Client: The target is a tryptophan synthase beta chain-like PALP domain-containing protein from Mesangiospermae, possibly a single domain: QLSGNKVRKLEFLLSDAVAQGADCVITVGGIQSNHCRATAVAAKYLNLDCYLILRTSKLLVDQDPGLVGNLLVERLLGAHIDLVSKEEYGKIGSVALADLLKKRLLEEGRKPYVIPVGGSNSLGTWGIY

The starting nanobody, numbered sequentially, is: DVQLVESGGGLVQPGGSLRLSCAASGDTRHIQSMGWYRQAPGKQRELVATISLYGFIEYADSVKGRFTISRDNAKNTVYLQMNSLRPEDTAVYYCNAKAFHVKRGITDYWGQGTLVTVSS

Predicted complex (target, then binder):
Amino acid sequence: QLSGNKVRKLEFLLSDAVAQGADCVITVGGIQSNHCRATAVAAKYLNLDCYLILRTSKLLVDQDPGLVGNLLVERLLGAHIDLVSKEEYGKIGSVALADLLKKRLLEEGRKPYVIPVGGSNSLGTWGIY
Amino acid sequence: DVQLVESGGGLVQPGGSLRLSCAASGDTRHIQSMGWYRQAPGKQRELVATISLYGFIEYADSVKGRFTISRDNAKNTVYLQMNSLRPEDTAVYYCNAKAFHVKRGITDYWGQGTLVTVSS
Repeated sequence: QLSGNKVRKLEFLLSDAVAQGADCVITVGGIQSNHCRATAVAAKYLNLDCYLILRTSKLLVDQDPGLVGNLLVERLLGAHIDLVSKEEYGKIGSVALADLLKKRLLEEGRKPYVIPVGGSNSLGTWGIY
Repeated sequence: DVQLVESGGGLVQPGGSLRLSCAASGDTRHIQSMGWYRQAPGKQRELVATISLYGFIEYADSVKGRFTISRDNAKNTVYLQMNSLRPEDTAVYYCNAKAFHVKRGITDYWGQGTLVTVSS
């Protein structure tokens, strides 16, 4: 569940994405992240495709994460979901993961906008907006 | 559905090398990782190597330093370079792709396998 201050940041970033002509958004978080769910819901409302990179245990990456909680909402909304293990997330980092996905989508002719996440790894300071 | 086509198996002497290829086709949009497993007669299928969409690689301990997995994302193709082959590497090698589907969750796709025989 997001606080009011976090909701306002997301609204600002999504408005910026629309203003820049984005056709999709990218964000990163844990598999049950309220931020990722909120992003998927808002992207759907704004007719933007939503790409989520979700970190979880290696067991859930290799088997079945189930249809529970925020993941259920994101899956029903048709978000594009990449599951990464905590080990992969730790080695690569949220910033680099989002940048790699952004690069892939740009090569495919899409217009992605990255929604940053604060404090999730050691590689950068996101969420200043 | 995803189809996986392996190639590159064969008979090789100990110390030799082989390169396996696996091309994925069909609905590849949901593939999260690709990799190789192997099964020797009378044994359970075991992991050899995997590579994720983002380049994260894992190897079985028994092949580290000898085998190298790589991927060509544009062709949806994964490769396994096998060097310094040993008789205990003899097995049928199966390509695997793990896909994450909206309703079914993680689904494993398997190729038909390619036989690697290492013997003098």

Consultant: The structures are computed, so every effect on binding is a prediction rather than a measurement.

Client: Binder Tyr54 hydrogen-bonds to target Asp82 and lies against target Ile53, Val84, Leu97, Leu100 and Leu101. Binder Ile106 touches target Val61 and Gln63. Rate Y54W with I106H for affinity.

Consultant: Negative, most likely, so the parent sequence stays. His106 gains backbone hydrogen bonds to the target, but Trp54 trades the Asp82 bond for one to target Leu83's backbone and loses Leu101. The larger ring may fit less well.

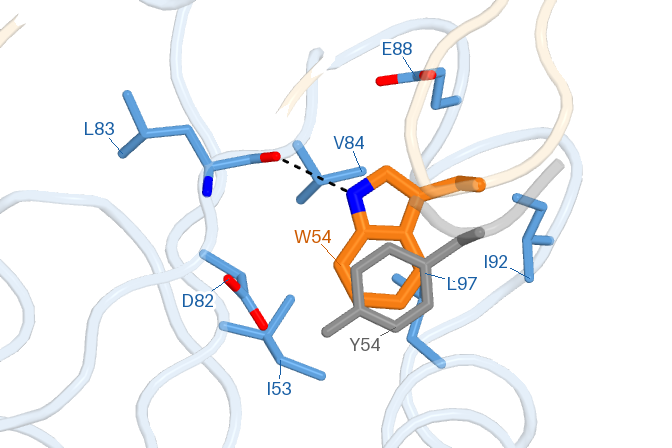
Y54W near target Asp82, Leu83 and Val84, with the old side chain gray, the new orange and target residues blue. Each close-up shows one of several predicted models, with close polar atoms joined by dashes; the discussion ignores those that don't recur across predictions.

Client: Binder Phe56 rests on target Glu87, Glu88 and Lys91, while binder Val102's backbone bonds to target Arg75. How would binding shift with F56K and V102P?

Consultant: It would likely weaken sharply. No reliable complex emerges, so neither mutation can be singled out.

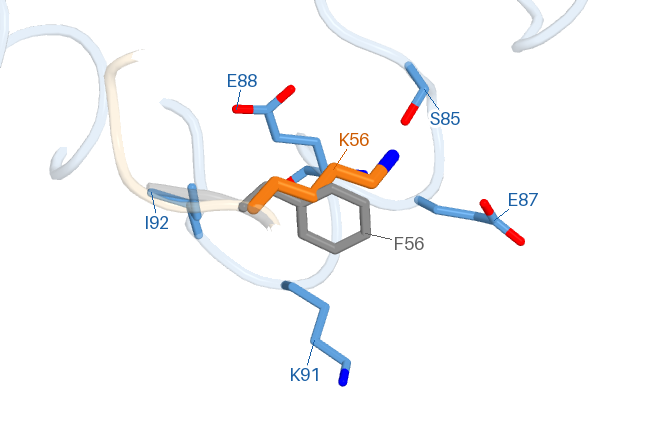
F56K overlaid on the parent's pose, near target Glu87, Glu88 and Lys91.

Client: Take F56W, at that same Glu88 patch, with F100L. Binder Phe100 contacts target Pro65, Leu71, Arg75, Ile81 and Leu83. Keep or drop?

Consultant: Either way; predicted binding hardly shifts, and the parent stands. Trp56 exchanges target Glu87 for Ile92, and Leu100 retains Pro65, Ile81 and Leu83. Both remain hydrophobic, which may suffice.

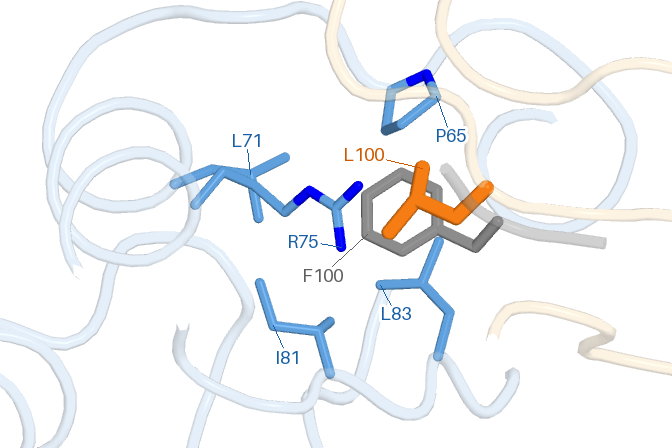
F100L among target Pro65, Leu71, Arg75, Ile81 and Leu83.

Client: Binder Gln32 hydrogen-bonds to the backbone of target Ile81 and Leu83, and Tyr54 to Asp82. Does Q32F with Y54N compromise binding?

Consultant: Yes, severely, by prediction, with no credible docking. Phenylalanine cannot make glutamine's bonds, and asparagine probably covers too little of the target's leucines.

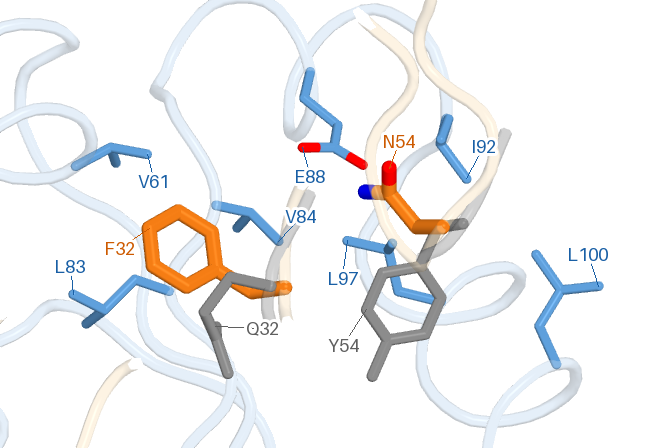
Y54N and Q32F overlaid on the parent's pose, near target Leu83, Val84 and Leu97.

Client: Rate Y54F with K103R. Binder Lys103 only grazes target Leu67 and Arg75, while Tyr54's hydroxyl reaches Asp82.

Consultant: Strongly negative, most likely; the binding mode becomes uncertain. With Lys103 so peripheral, the missing hydroxyl is the likelier cause.

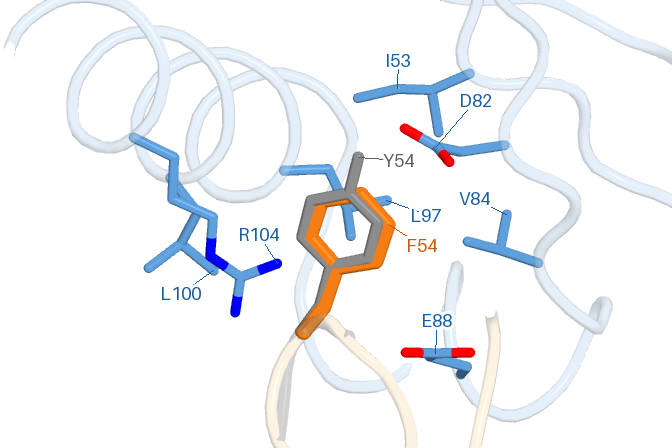
Y54F near target Asp82, Val84 and Leu97.

Client: How would binding shift with Y54F and Q32V, replacing both binder residues that bond to the target's Ile81–Leu83 strand?

Consultant: It would probably weaken greatly, without a dependable pose. Neither new side chain can hydrogen-bond, which plausibly leaves the strand unanchored.

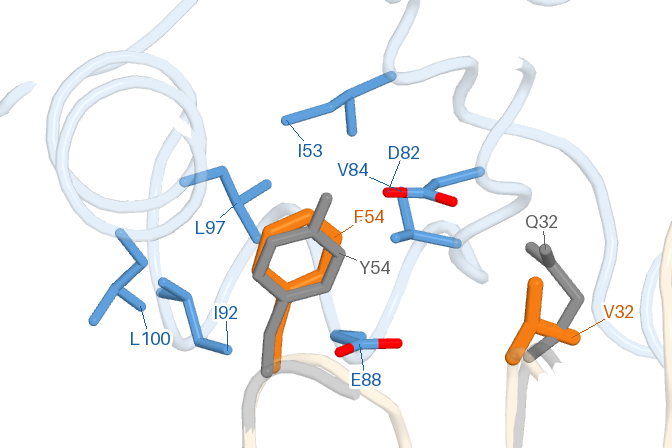
Y54F and Q32V overlaid on the parent's pose, near target Asp82, Val84 and Leu97.

Client: Would you keep Q32R with Y54L, changing those same strand contacts?

Consultant: Drop it; predicted binding suffers badly, and the nanobody finds no convincing position. Arginine may be too long for glutamine's role, and leucine cannot bond to Asp82.

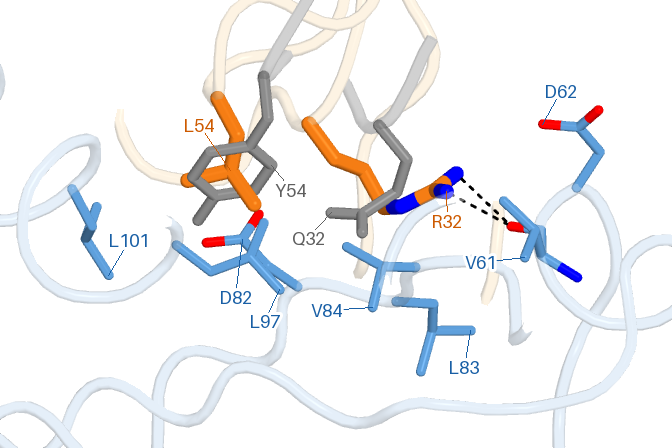
Y54L and Q32R near target Asp82, Leu83 and Val84.

Client: Does Y54L with F56Q compromise binding? These binder rings cover the target's leucines and Glu88 patch.

Consultant: Yes, a large loss is expected, again without a trustworthy complex. Removing both rings probably sacrifices too much contact surface.

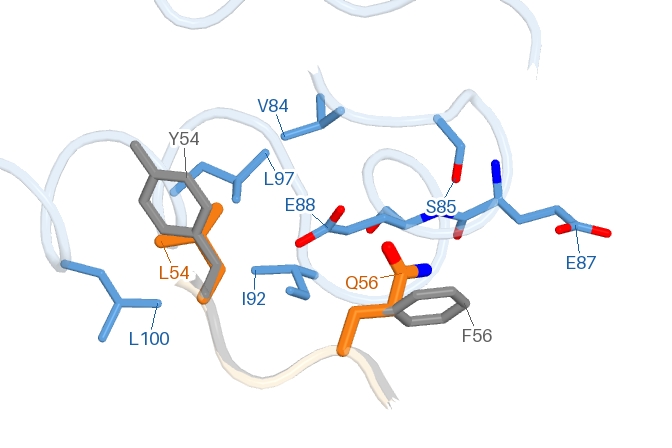
Y54L and F56Q overlaid on the parent's pose, near target Val84, Glu88 and Leu97.

Client: Binder Ser52 hydrogen-bonds to target Glu88, and binder Leu53 brushes target Asp82 and Arg104. Rate S52Y with L53W.

Consultant: Null, most likely, so the parent remains. The nanobody shifts: Tyr52 bonds to target Lys58 and Asp62, while Trp53 bonds to Leu83's backbone and covers target Ile53, Asp82 and Leu97. Binder Tyr54 leaves Asp82, so gains and losses seem to cancel.

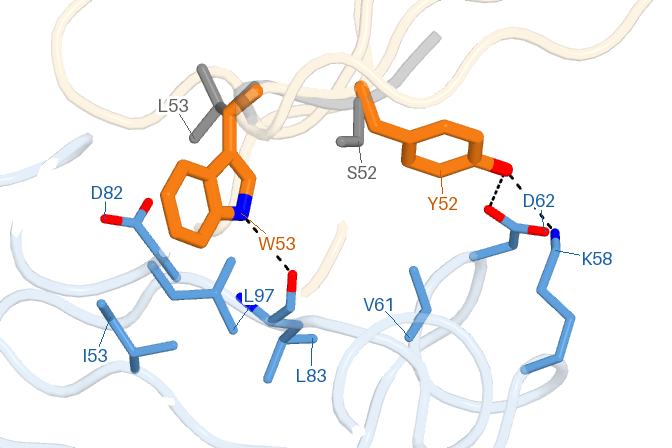
L53W and S52Y near target Lys58, Asp62, Asp82 and Leu83.

Client: How would binding shift with L53V and V102P? Binder Leu53 makes little contact, and Val102 both bonds to and leans on target Arg75.

Consultant: It would probably strengthen, making this the parent sequence. Val53 settles against target Arg104, Pro102 preserves the Arg75 backbone bond, and binder Ile106 gains target Asp64 and Pro65. Proline may steady CDR3, though the credit can't be divided.

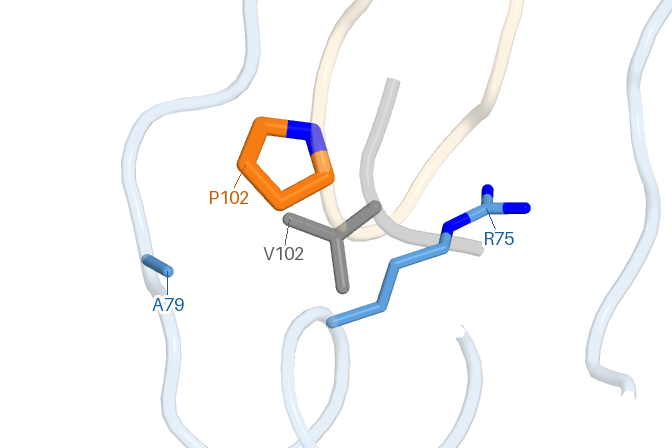
V102P beside target Arg75 and Ala79.

Client: Keep or drop F56K with H101Q? Binder Phe56 lies on the two target glutamates and Lys91; binder His101 skims Arg75.

Consultant: Drop it; modelled binding falls steeply. Lys56 forms a salt bridge with target Glu87 but loses Lys91, and binder Glu58's bridge to target Lys58 disappears. Gln101 stays marginal. Both F56K candidates fare badly, suggesting that charge cannot substitute for a ring here.

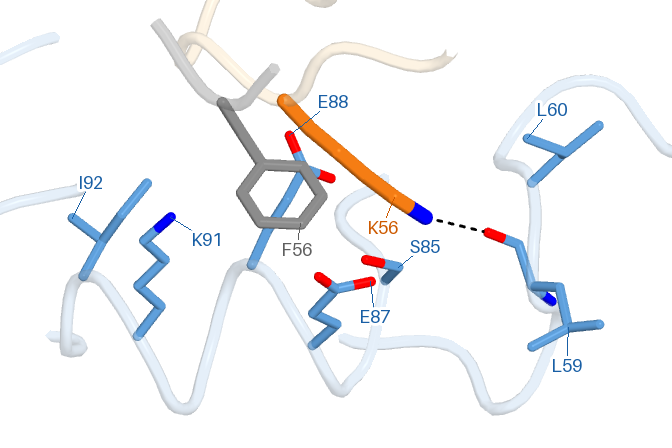
F56K near target Glu87, Glu88 and Lys91.

Client: Does H30Y with F56Y compromise binding? Binder His30 scarcely reaches target His80, and Phe56 sits as before.

Consultant: No, it's a predicted improvement and becomes the parent. Tyr30 lies against His80, which binder Arg29's backbone now bonds to. Tyr56 retains phenylalanine's partners, and its hydroxyl may suit their charged surroundings. The new contacts point toward CDR1, though neither mutation is isolated.

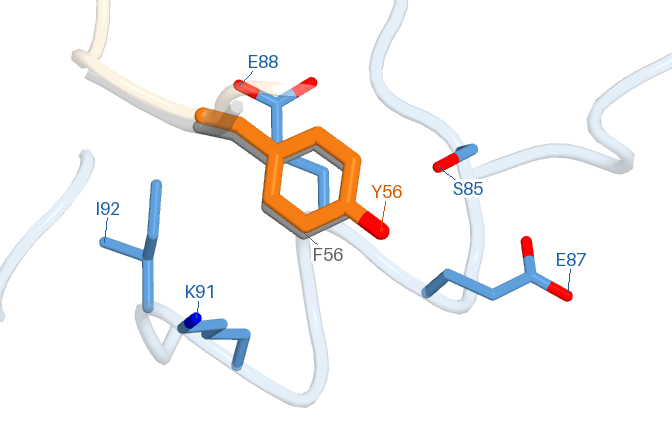
F56Y near target Glu87, Glu88 and Lys91.

Client: Rate S52T with I106T. Binder Ser52 bonds to target Glu88, and Ile106 now touches target Gln63 and Asp64.

Consultant: Positive, most likely, and both carry forward. Thr52 keeps the bond and adds packing against Glu88, while Thr106's backbone bonds to Asp64. Small, polar, branched side chains seem to suit these acidic spots.

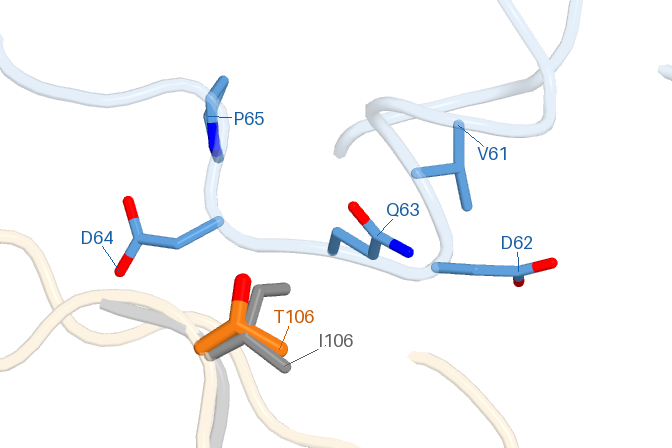
I106T beside the target's Val61–Pro65 stretch.

Client: How would binding shift with Y30D and T52N, where the binder meets target His80 and Glu88?

Consultant: It would likely weaken. Asp30 makes no lasting contact, and binder Arg29's bond to His80 goes. Asn52 still bonds to Glu88 but no longer nestles against it. Lost packing at both sites may explain the decline.

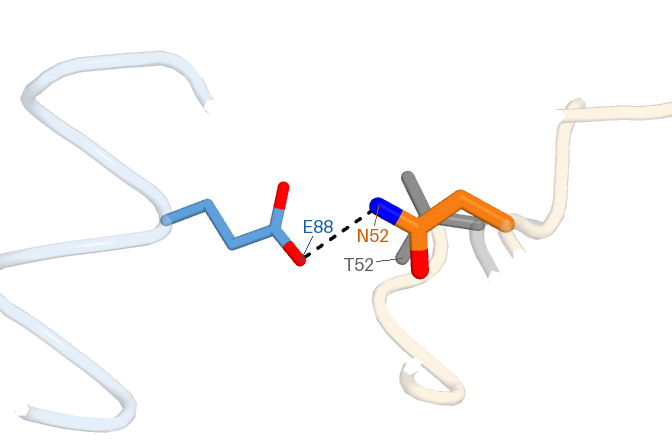
T52N beside target Glu88.

Client: Keep or drop F100L with T106N? Binder Phe100 contacts target Pro65, Arg75, Ile81 and Leu83, and Thr106 bonds to Asp64.

Consultant: Drop it; predicted binding suffers. Leu100 loses Arg75, Asn106 loses the Asp64 bond, and binder Lys98 releases target Asp62. F100L appeared earlier in a neutral pair, so T106N may matter more.

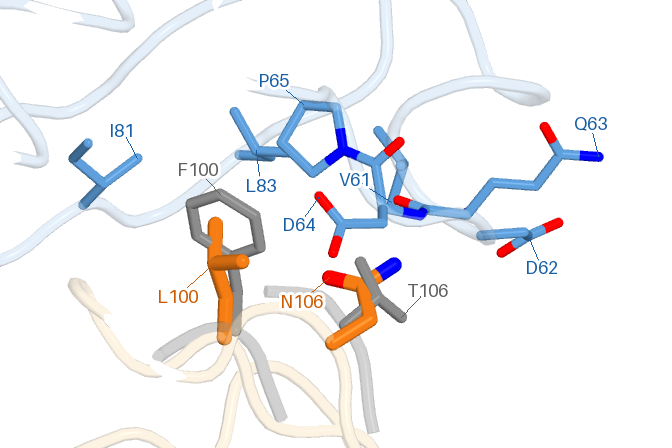
F100L and T106N near target Asp64, Pro65, Ile81 and Leu83.

Client: Does H101I with P102W compromise binding? Binder His101 grazes target Arg75, while Pro102 bonds to it and touches target Gly78.

Consultant: Yes, heavily, in the prediction. Ile101 remains marginal, and Trp102 holds Arg75 but loses Gly78. Binder Arg29, Lys98 and Thr106 lose their bonds to target His80, Asp62 and Asp64, respectively, suggesting that a bulkier loop disturbs the wider fit.

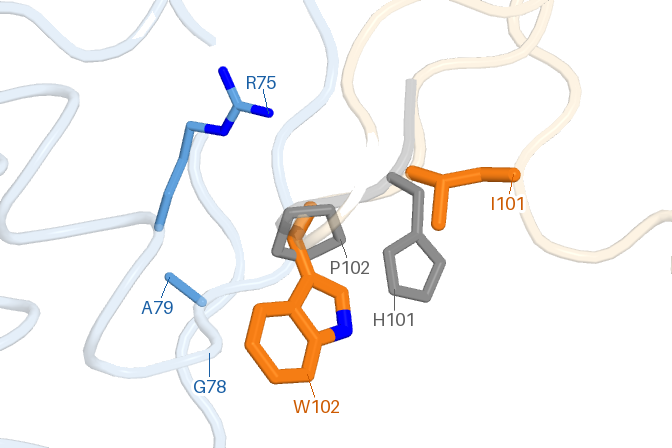
P102W and H101I near target Arg75, Gly78 and Ala79.

Client: Which design comes out best?

Consultant: The one carrying H30Y, S52T, L53V, F56Y, V102P and I106T. It has a confidently modelled interface and is predicted to bind far better than the start: DVQLVESGGGLVQPGGSLRLSCAASGDTRYIQSMGWYRQAPGKQRELVATITVYGYIEYADSVKGRFTISRDNAKNTVYLQMNSLRPEDTAVYYCNAKAFHPKRGTTDYWGQGTLVTVSS

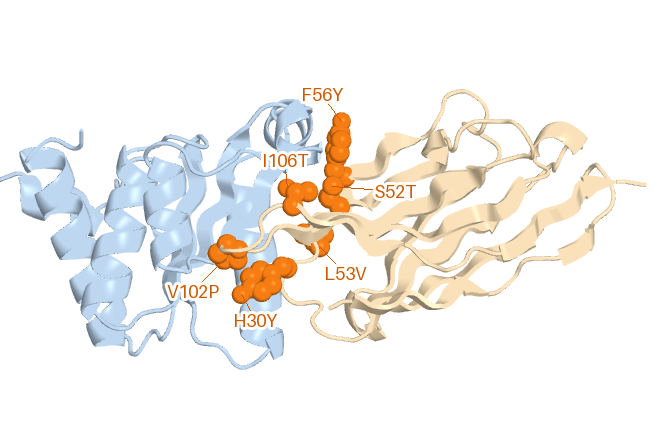
The final complex, target pale blue and binder pale orange, with mutated side chains as orange spheres.

Client: What does this target want from a binder?

Consultant: The predictions favor Gln32 and Tyr54 gripping the target's Ile81–Leu83 strand, with tyrosine supplying both a ring for the leucines and a hydroxyl for Asp82. They favor aromatic rings at binder positions 30 and 56, against target His80 and the Glu88 patch, and a hydrophobic residue at 100, against Pro65, Ile81 and Leu83. Compact residues suit the binder's other mutated sites: threonine at 52 and 106, valine at 53 and proline at 102. Binder Glu58 and Lys98 add contacts to target Lys58 and Asp62.

They disfavor replacing Gln32 or Tyr54, lysine or glutamine at 56, aspartate at 30, asparagine at 52 or 106, and tryptophan at 102. Every mutation comes paired, however, so these individual preferences remain inferences.